Substitutions in a nanobody designed against a Fido domain-containing protein

Target sequence: MPEGLTLAEVLELHDRQIARYGGSSGLREPGLLESALAQPTQELFGQARYPSVPAQAAAYLYFISRAHAFVDANKRTALNCALVWLALHGLRLTLTPDEVFDLTLQVAQGHFSLGEVIERFEGAT

Starting nanobody (VHH) sequence: QVQLQESGGGLVQAGGSLRLSCAASGSTFRDFPMGWYRQAPGKQREFVAISFGNRGRYAGSVKGRFTISRDNAKNTVYLQMNSLEPEDTAVYYCNVREGLREYWGQGTQVTVSA

The two are predicted to dock like this:
């Protein structure tokens, strides 16, 4: 298993979202972002906290969007991190774009537990 | 419109090497995942390798034999395939993932003879 997404990689993904789709650049809460990035690949007592790759991708979506560390593009960045993580492991999300965008919005609004997001990702990969 | 063009396939004897290239046009894919899949006759398309940033990942069956690299200035990804075996015979497809969008090349045939 490679290490998780790095801060530098996530900042590049965010910059790309701003450049392509607009919004204000800026990282308001760097500590919150770093904390969010530590979660998906965390190990406890030598055991993966999120043992499946889809669960780790769901954790990226959940923790980044909920941390709201950027000025803008928090949802877009969270989704793209999750999708990159799936891609790095040869997986793809089988949901339609409308389903993915709705899920992303609902996660950012606090309408799903992390467990529910994980179930959705595991069922759609 | 994004287009992917593979090249470098061919016929090679077991133990030999080939280098595949995939040039992308119509967009710049710095920091997008780019990689390779393959499909042998009668089988499903399978993951081979992917590059993101300065990192690469490989399917277990090719690890140690294949190396992915990329040249962002040329918008191109490469697959160096060494120690080829007959089981590596397949059509190799280039893949780029741009968020929810996925782009595929037309494929290049690699045939490894015993």
């Amino acid at each position: 298993m490679p290490e998780g997404l790095t801060l530098a990689e996530v900042l590049e993904l965010h910059d790309r979202q701003i450049a392509r789709y607009g919004g204000s650049s800026g990282l308001r809460e760097p500590g919150l972002l770093e904390s969010a990035l530590a979660q998906p690949t965390q190990e406890l007592f030598g055991q993966a906290r999120y043992p499946s790759v889809p669960a780790q991708a769901a954790a990226y979506l959940y923790f980044i969007s909920r941390a709201h560390a950027f000025v803008d593009a928090n949802k877009r960045t969270a989704l793209n991190c999750a999708l990159v993580w799936l891609a790095l492991h040869g997986l793809r999300l089988t949901l339609t774009p409308d389903e993915v965008f709705d899920l992303t919005l609902q996660v950012a609004q606090g309408h799903f537990s992390l467990g529910e997001v994980i179930e959705r990702f595991e069922g759609a990969t | 419109q994004v287009q992917l063009q593979e090249s470098g396939g061919g016929l090679v004897q077991a133990g030999g090497s080939l280098r595949l290239s995939c040039a992308a046009s119509g967009s710049t894919f710095r920091d997008f995942p780019m990689g390779w899949y393959r499909q042998a006759p009668g089988k499903q398309r399978e993951f081979v390798a992917i590059s993101f940033g300065n990192r690469g990942r490989y399917a277990g069956s090719v690890k140690g034999r294949f190396t992915i690299s990329r040249d962002n200035a040329k918008n191109t990804v490469y697959l160096q395939m060494n120690s080829l075996e007959p089981e590596d015979t397949a059509v190799y497809y280039c893949n780029v993932r741009e968020g929810l969008r996925e782009y595929w090349g037309q494929g290049t045939q690699v045939t490894v003879s015993a």

The site on the Fido domain-containing protein was mostly helical. Target L13, L83, V84, A87, L88, P97 and V100 offered nonpolar surface, alongside acidic E9 and E12, basic R16 and R20, and loops at E3 to T6 and G90 to R92. Both chains are numbered sequentially, without an antibody numbering scheme.

The structures, and the verdicts on whether binding rose, fell or held steady, were all computed rather than measured. Each candidate was built on and compared with the baseline, the best design up to that point. All substitutions were in the binder.

In F32I+F52V, binder F32 in CDR1 had lain against target R16 and R20, and F52 in CDR2 had covered target E9, L13, V84 and L88. The pair was computed to be unfavorable. Of those partners, I32 kept only R16 and V52 only L88, so these short side chains, which branch close to the backbone, may have covered the site poorly.

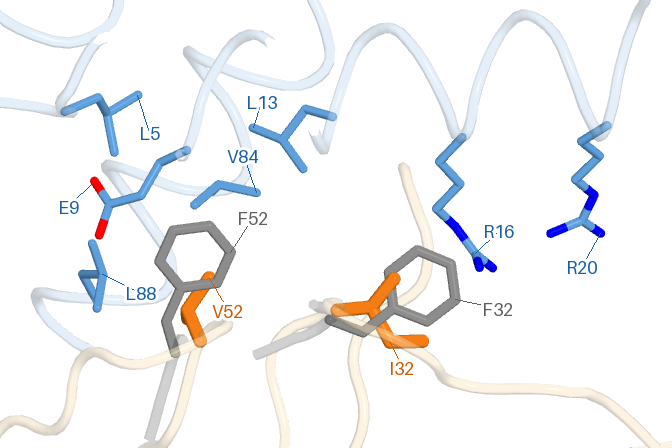
F32I+F52V near target R16, R20, V84 and L88, with old side chains gray, new ones orange and target residues blue. Throughout, dashed lines are the polar contacts of just the one model drawn; only those that persist from model to model count as bonds in the text.

F52M+R57K changed the same CDR2 ring along with binder R57, which had touched target L88 and H89 and hydrogen-bonded to the L88 backbone. It ranked lower. M52 no longer reached target L13, and K57 bonded to H89 in place of the backbone. Keeping the charge at 57 thus did not keep the bond, which may have contributed.

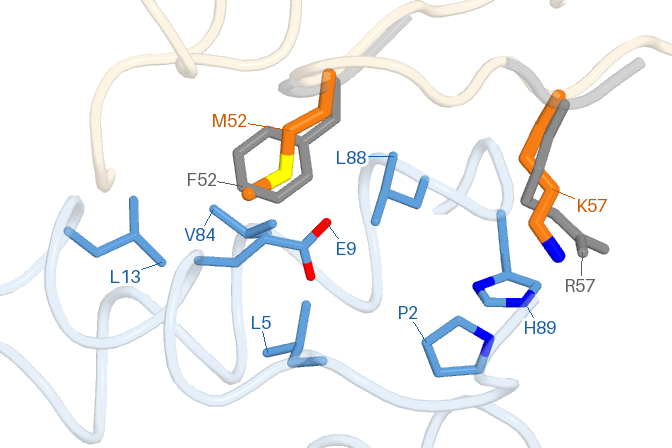
F52M+R57K beside target L13, V84, L88 and H89.

F32W+R97I replaced the ring on target R16 and R20, and a CDR3 arginine that met target A87 and R92 and bonded to the L91 backbone. The calculation disfavored it. W32 kept only R16, I97 hardly reached the target, and the binder shifted, pulling its L100 off target L83 and P97. Either substitution could have unsettled the fit.

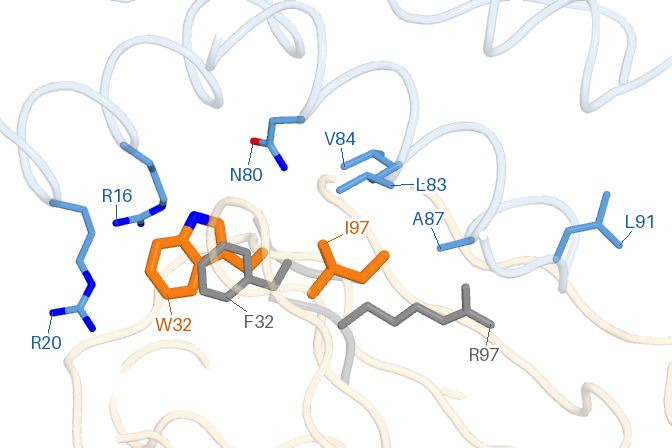
F32W+R97I with target R16, R20, A87 and L91.

Before G99A+E102T, binder G99 had only grazed target N80 and L83, while E102 had formed a salt bridge with target R92. This candidate came out behind in the prediction. A99 added no real contact and T102 had no stable partner. The lost bridge was one possible cost, and reduced flexibility in CDR3 was another.

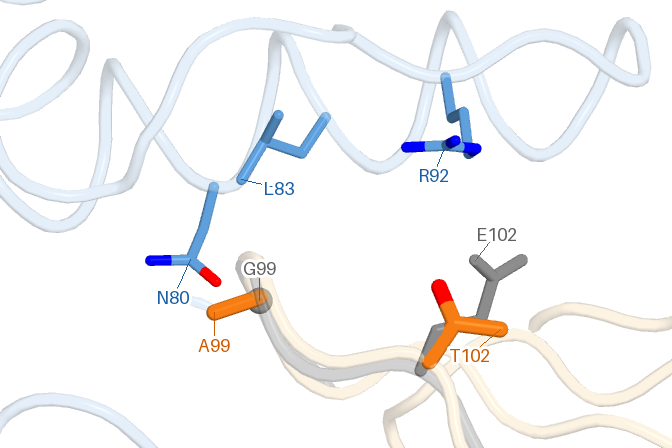
G99A+E102T near target N80, L83 and R92.

F32M+L100I altered the ring on target R16 and R20, and the CDR3 leucine resting on target L83, P97, V100 and F101. The ranking was essentially unchanged, and the baseline stayed. M32 lay on target L13 and R16, and I100 on L79, L83 and P97. Both apparently traded one set of nonpolar contacts for a comparable one.

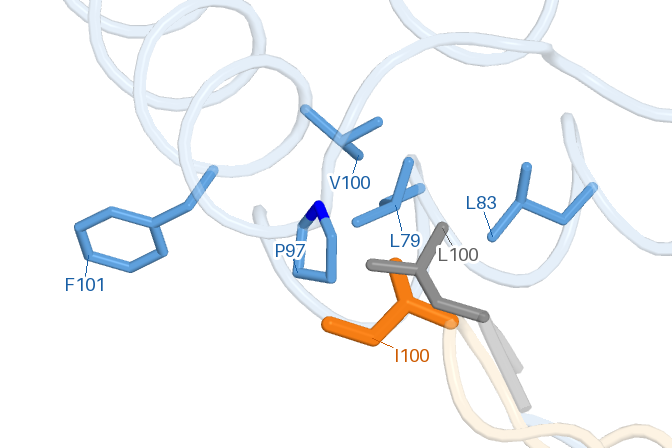
L100I among target L79, L83, P97, V100 and F101.

T28D+E102K involved binder T28, whose backbone had bonded to target R20, and E102, the partner of target R92. It was expected to hurt binding. D28 lost the bond and gained no salt bridge. K102 placed a positive charge against R92, making repulsion a plausible part of the cost.

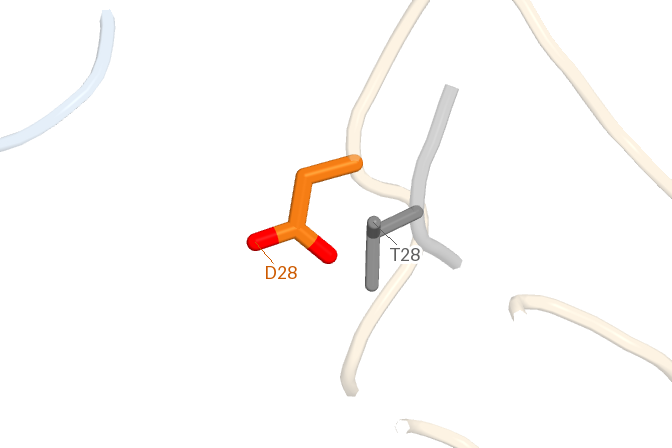
T28D, with no target residue near enough to be drawn.

F52L+E102P removed the ring over target E9, L13, V84 and L88 together with the bridge to target R92. It ranked far lower. L52 touched E9 and V84, P102 made no lasting contact, and the binder moved so that its P33 left target V84 and A87. Proline restricts the backbone and may have distorted CDR3, though its effect was not isolated.

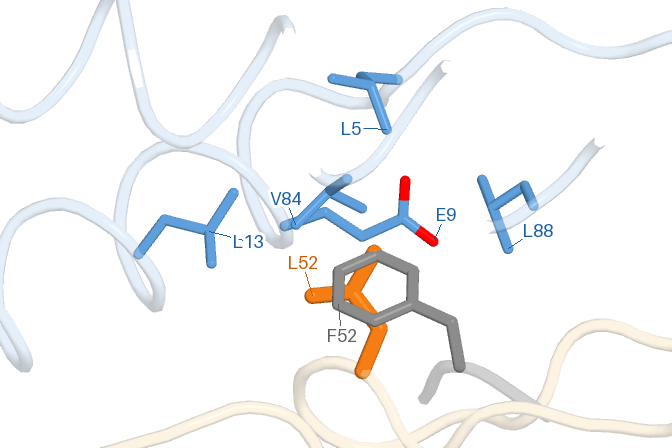
F52L beside target E9, L13, V84 and L88.

In G53L+R57N, binder G53 had had no consistent partner, and R57 had bonded to the target L88 backbone while touching L88 and H89. The calculation favored this candidate, which became the baseline. L53 lay against target E9 and E12, whose side chains have nonpolar stems despite their charged tips. N57 preserved the backbone bond and touched target M1, while binder D31 gained a salt bridge to target R16. Adding packing while keeping the bond probably explained the gain.

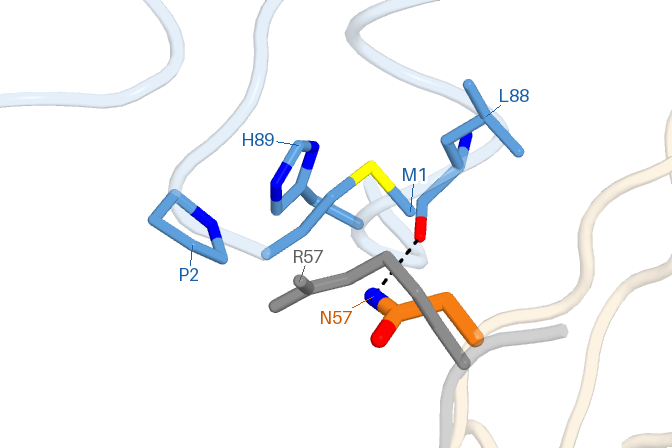
R57N near target M1, L88 and H89.

R55G+G56I changed neighbors in CDR2. Binder R55 had formed a salt bridge with target E9, bonded to the E3 and G4 backbone and leaned on L88, whereas G56 had held no steady contact. The result was computed to be strongly unfavorable. G55 scarcely met the target, I56 found no partner, and binder F52 lost target E9 and L88. The arginine had probably anchored the loop, although replacing G56 could also have strained it.

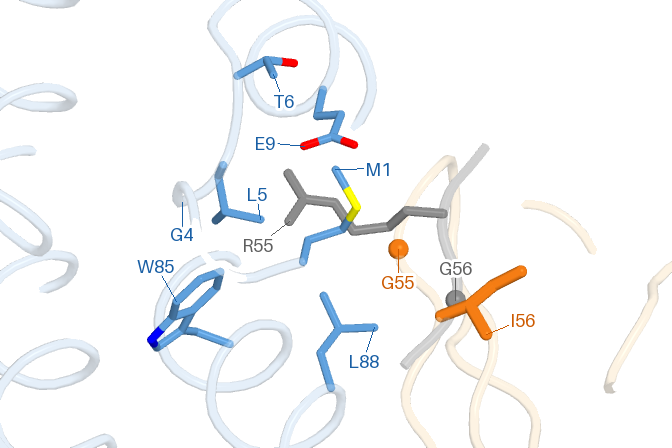
R55G+G56I with target G4, E9 and L88.

N57D+G99S exchanged the asparagine bonded to the target L88 backbone and the glycine skirting target N80 and L83. It fell behind in the prediction. S99 gained a hydrogen bond to N80, but D57 lost the one to L88. Aspartate resembles asparagine in shape but normally cannot donate a hydrogen bond to a backbone carbonyl, which could account for that loss.

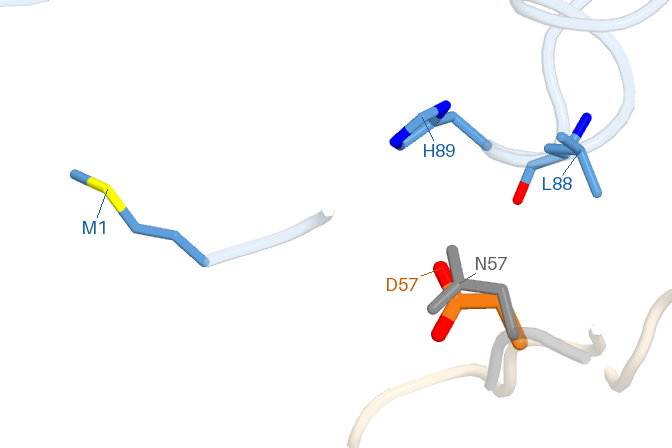
N57D beside target M1, L88 and H89.

For F32L+E102Q, the outgoing F32 had by then rested on target R20, and E102 had packed and paired with target R92. The substitutions were expected to help, and both entered the baseline. L32 settled on target R16, Q102 only brushed R92, and binder E98 gained a salt bridge to R16. A better fit around R16 was the likely benefit. The R92 bridge appeared dispensable, so its loss alone was an incomplete explanation for the earlier results at 102.

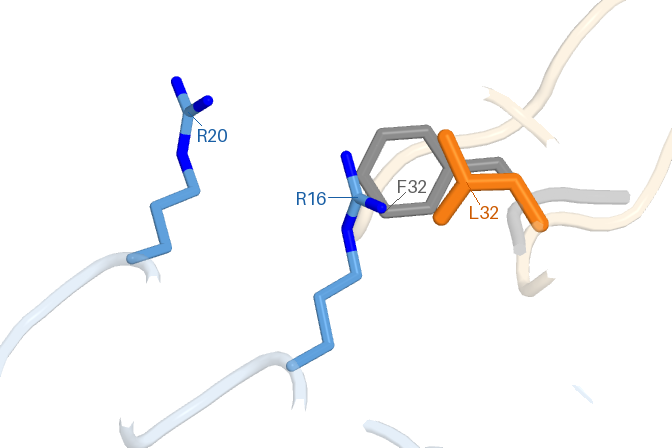
F32L near target R16 and R20.

D31A+F52L replaced an aspartate that bridged to target R16 but sat near the like charge of target E12, and the ring spanning target E9, L13, V84 and L88. It ranked higher and was carried forward. A31 nestled against E12, L13 and R16, L52 kept V84 and L88, and binder T28 and R30 gained hydrogen bonds to R16. Removing the acid may have let CDR1 sit closer. Leucine was evidently acceptable at 52 in this setting, which cast more suspicion on the proline in F52L+E102P.

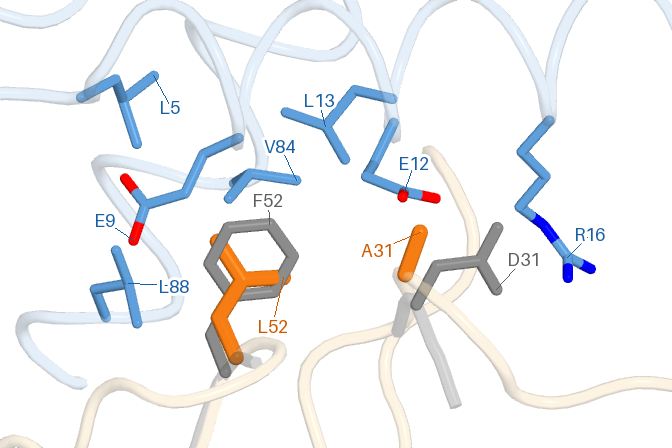
D31A+F52L among target E12, L13, R16, V84 and L88.

R55N+R97K substituted two arginines: R55, engaged with target E3, G4, E9 and L88, and R97, which touched target A87 and bonded to the L91 backbone. The calculation disfavored the pair. N55 hydrogen-bonded to E9 but lost the salt bridge and both backbone bonds, probably for lack of charge and reach. K97 lay on A87 and R92 without bonding to L91.

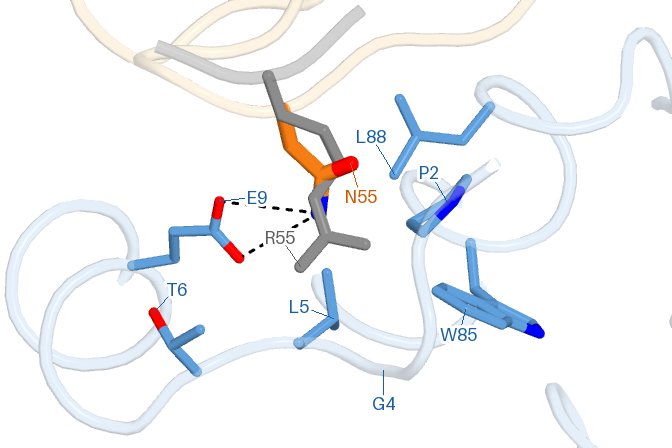
R55N with target G4, E9 and L88.

In P33W+L52I, binder P33 had sat on target V84 and A87, and L52 on V84 and L88. This candidate came out far behind in the prediction. I52 kept the same partners, but W33 made only glancing contact, and binder T28 lost its bonds to target R16. The bulky ring probably did not fit where proline had, disturbing the rest of CDR1.

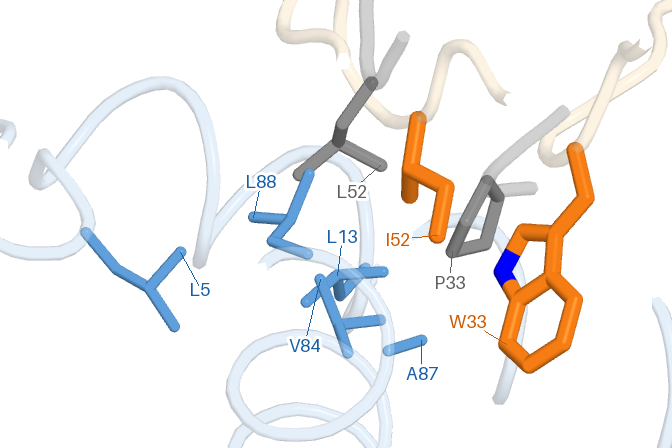
P33W+L52I near target V84, A87 and L88.

L32W+Q102N changed the leucine on target R16 and a glutamine only marginally in contact with target R92. It was expected to hurt considerably. N102 remained marginal, while W32 left R16 and merely grazed R20. Binder T28 and R30 also lost their hydrogen bonds to R16, suggesting that tryptophan was too large for this part of CDR1.

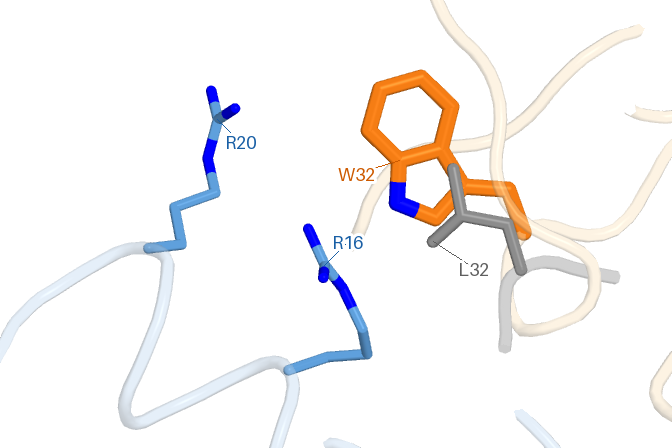
L32W beside target R16 and R20.

G99S+L100G targeted the glycine near target N80 and L83 and the leucine covering target L83, P97 and V100. It ranked much lower. S99 bonded to target Y21, but G100 left the nonpolar patch almost bare. Since a candidate with isoleucine there had held level, the missing hydrophobic side chain was the likeliest cause.

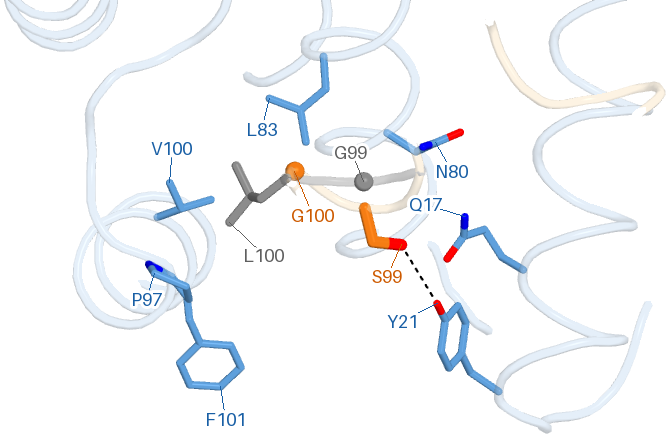
G99S+L100G with target Y21, L83, P97 and V100.

Before T28Q+R97N, binder T28 had bonded to target R16 through both backbone and side chain, and R97 had met target A87 and the L91 backbone. The prediction was about even, so the baseline was retained. Q28 kept the backbone bond, N97 kept only A87, and binder Q102 gained a hydrogen bond to target R92. That gain may have offset the losses, and the L91 bond did not appear essential.

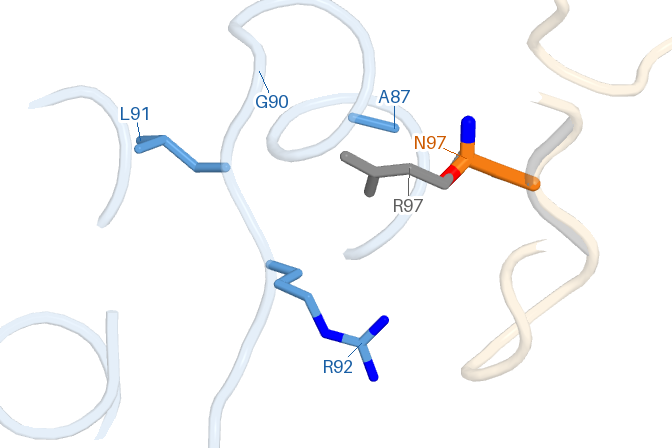
R97N near target A87, L91 and R92.

L32T+R97W replaced the leucine on target R16 and the arginine at target A87 and L91. It was computed to be unfavorable. T32 still touched R16 and W97 lay on A87 and R92, but the L91 bond and one T28 bond to R16 disappeared. Similar losses had been tolerated in T28Q+R97N, so the contacts did not fully explain this result.

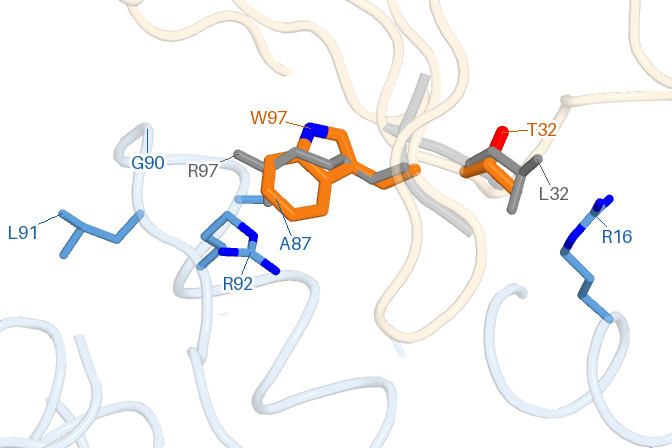
L32T+R97W with target R16, A87, L91 and R92.

The best design carried D31A+F32L+F52L+G53L+R57N+E102Q. It ranked far higher than the starting nanobody, and its interface was predicted with confidence.

Final sequence: QVQLQESGGGLVQAGGSLRLSCAASGSTFRALPMGWYRQAPGKQREFVAISLLNRGNYAGSVKGRFTISRDNAKNTVYLQMNSLEPEDTAVYYCNVREGLRQYWGQGTQVTVSA

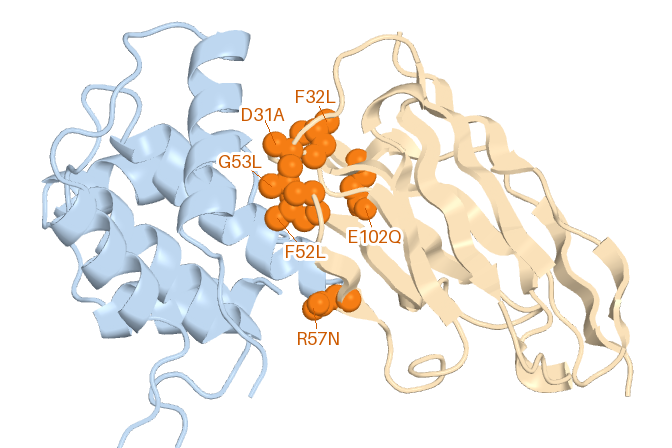
The whole final complex, with the target pale blue, the binder pale orange and side chains that differ from the start as orange spheres.

Substitutions were always paired, so preferences at single positions remained inferences. In CDR1, the predictions favored a close fit around target R16: small, uncharged A31, medium-sized aliphatic L32, and hydrogen bonds from binder residues 28 and 30. Binder E98 complemented target R16 and R20 from CDR3. On the nonpolar surface, the favored design placed compact P33, I50 and L52 over target V84, A87 and L88, while position 100 suited leucine or isoleucine against target L83 and P97.

In CDR2, the predictions favored leucine at 53 against target E9 and E12, arginine at 55 to reach E9 and the E3 and G4 backbone, and asparagine at 57 to bond with the L88 backbone. Binder position 97 accepted arginine or asparagine, and 102 did well with neutral glutamine. The calculations argued against tryptophan at 32 or 33, short branched residues at 32 or 52, shortening R55, aspartate at 57, replacing G99, glycine at 100, and lysine or proline at 102.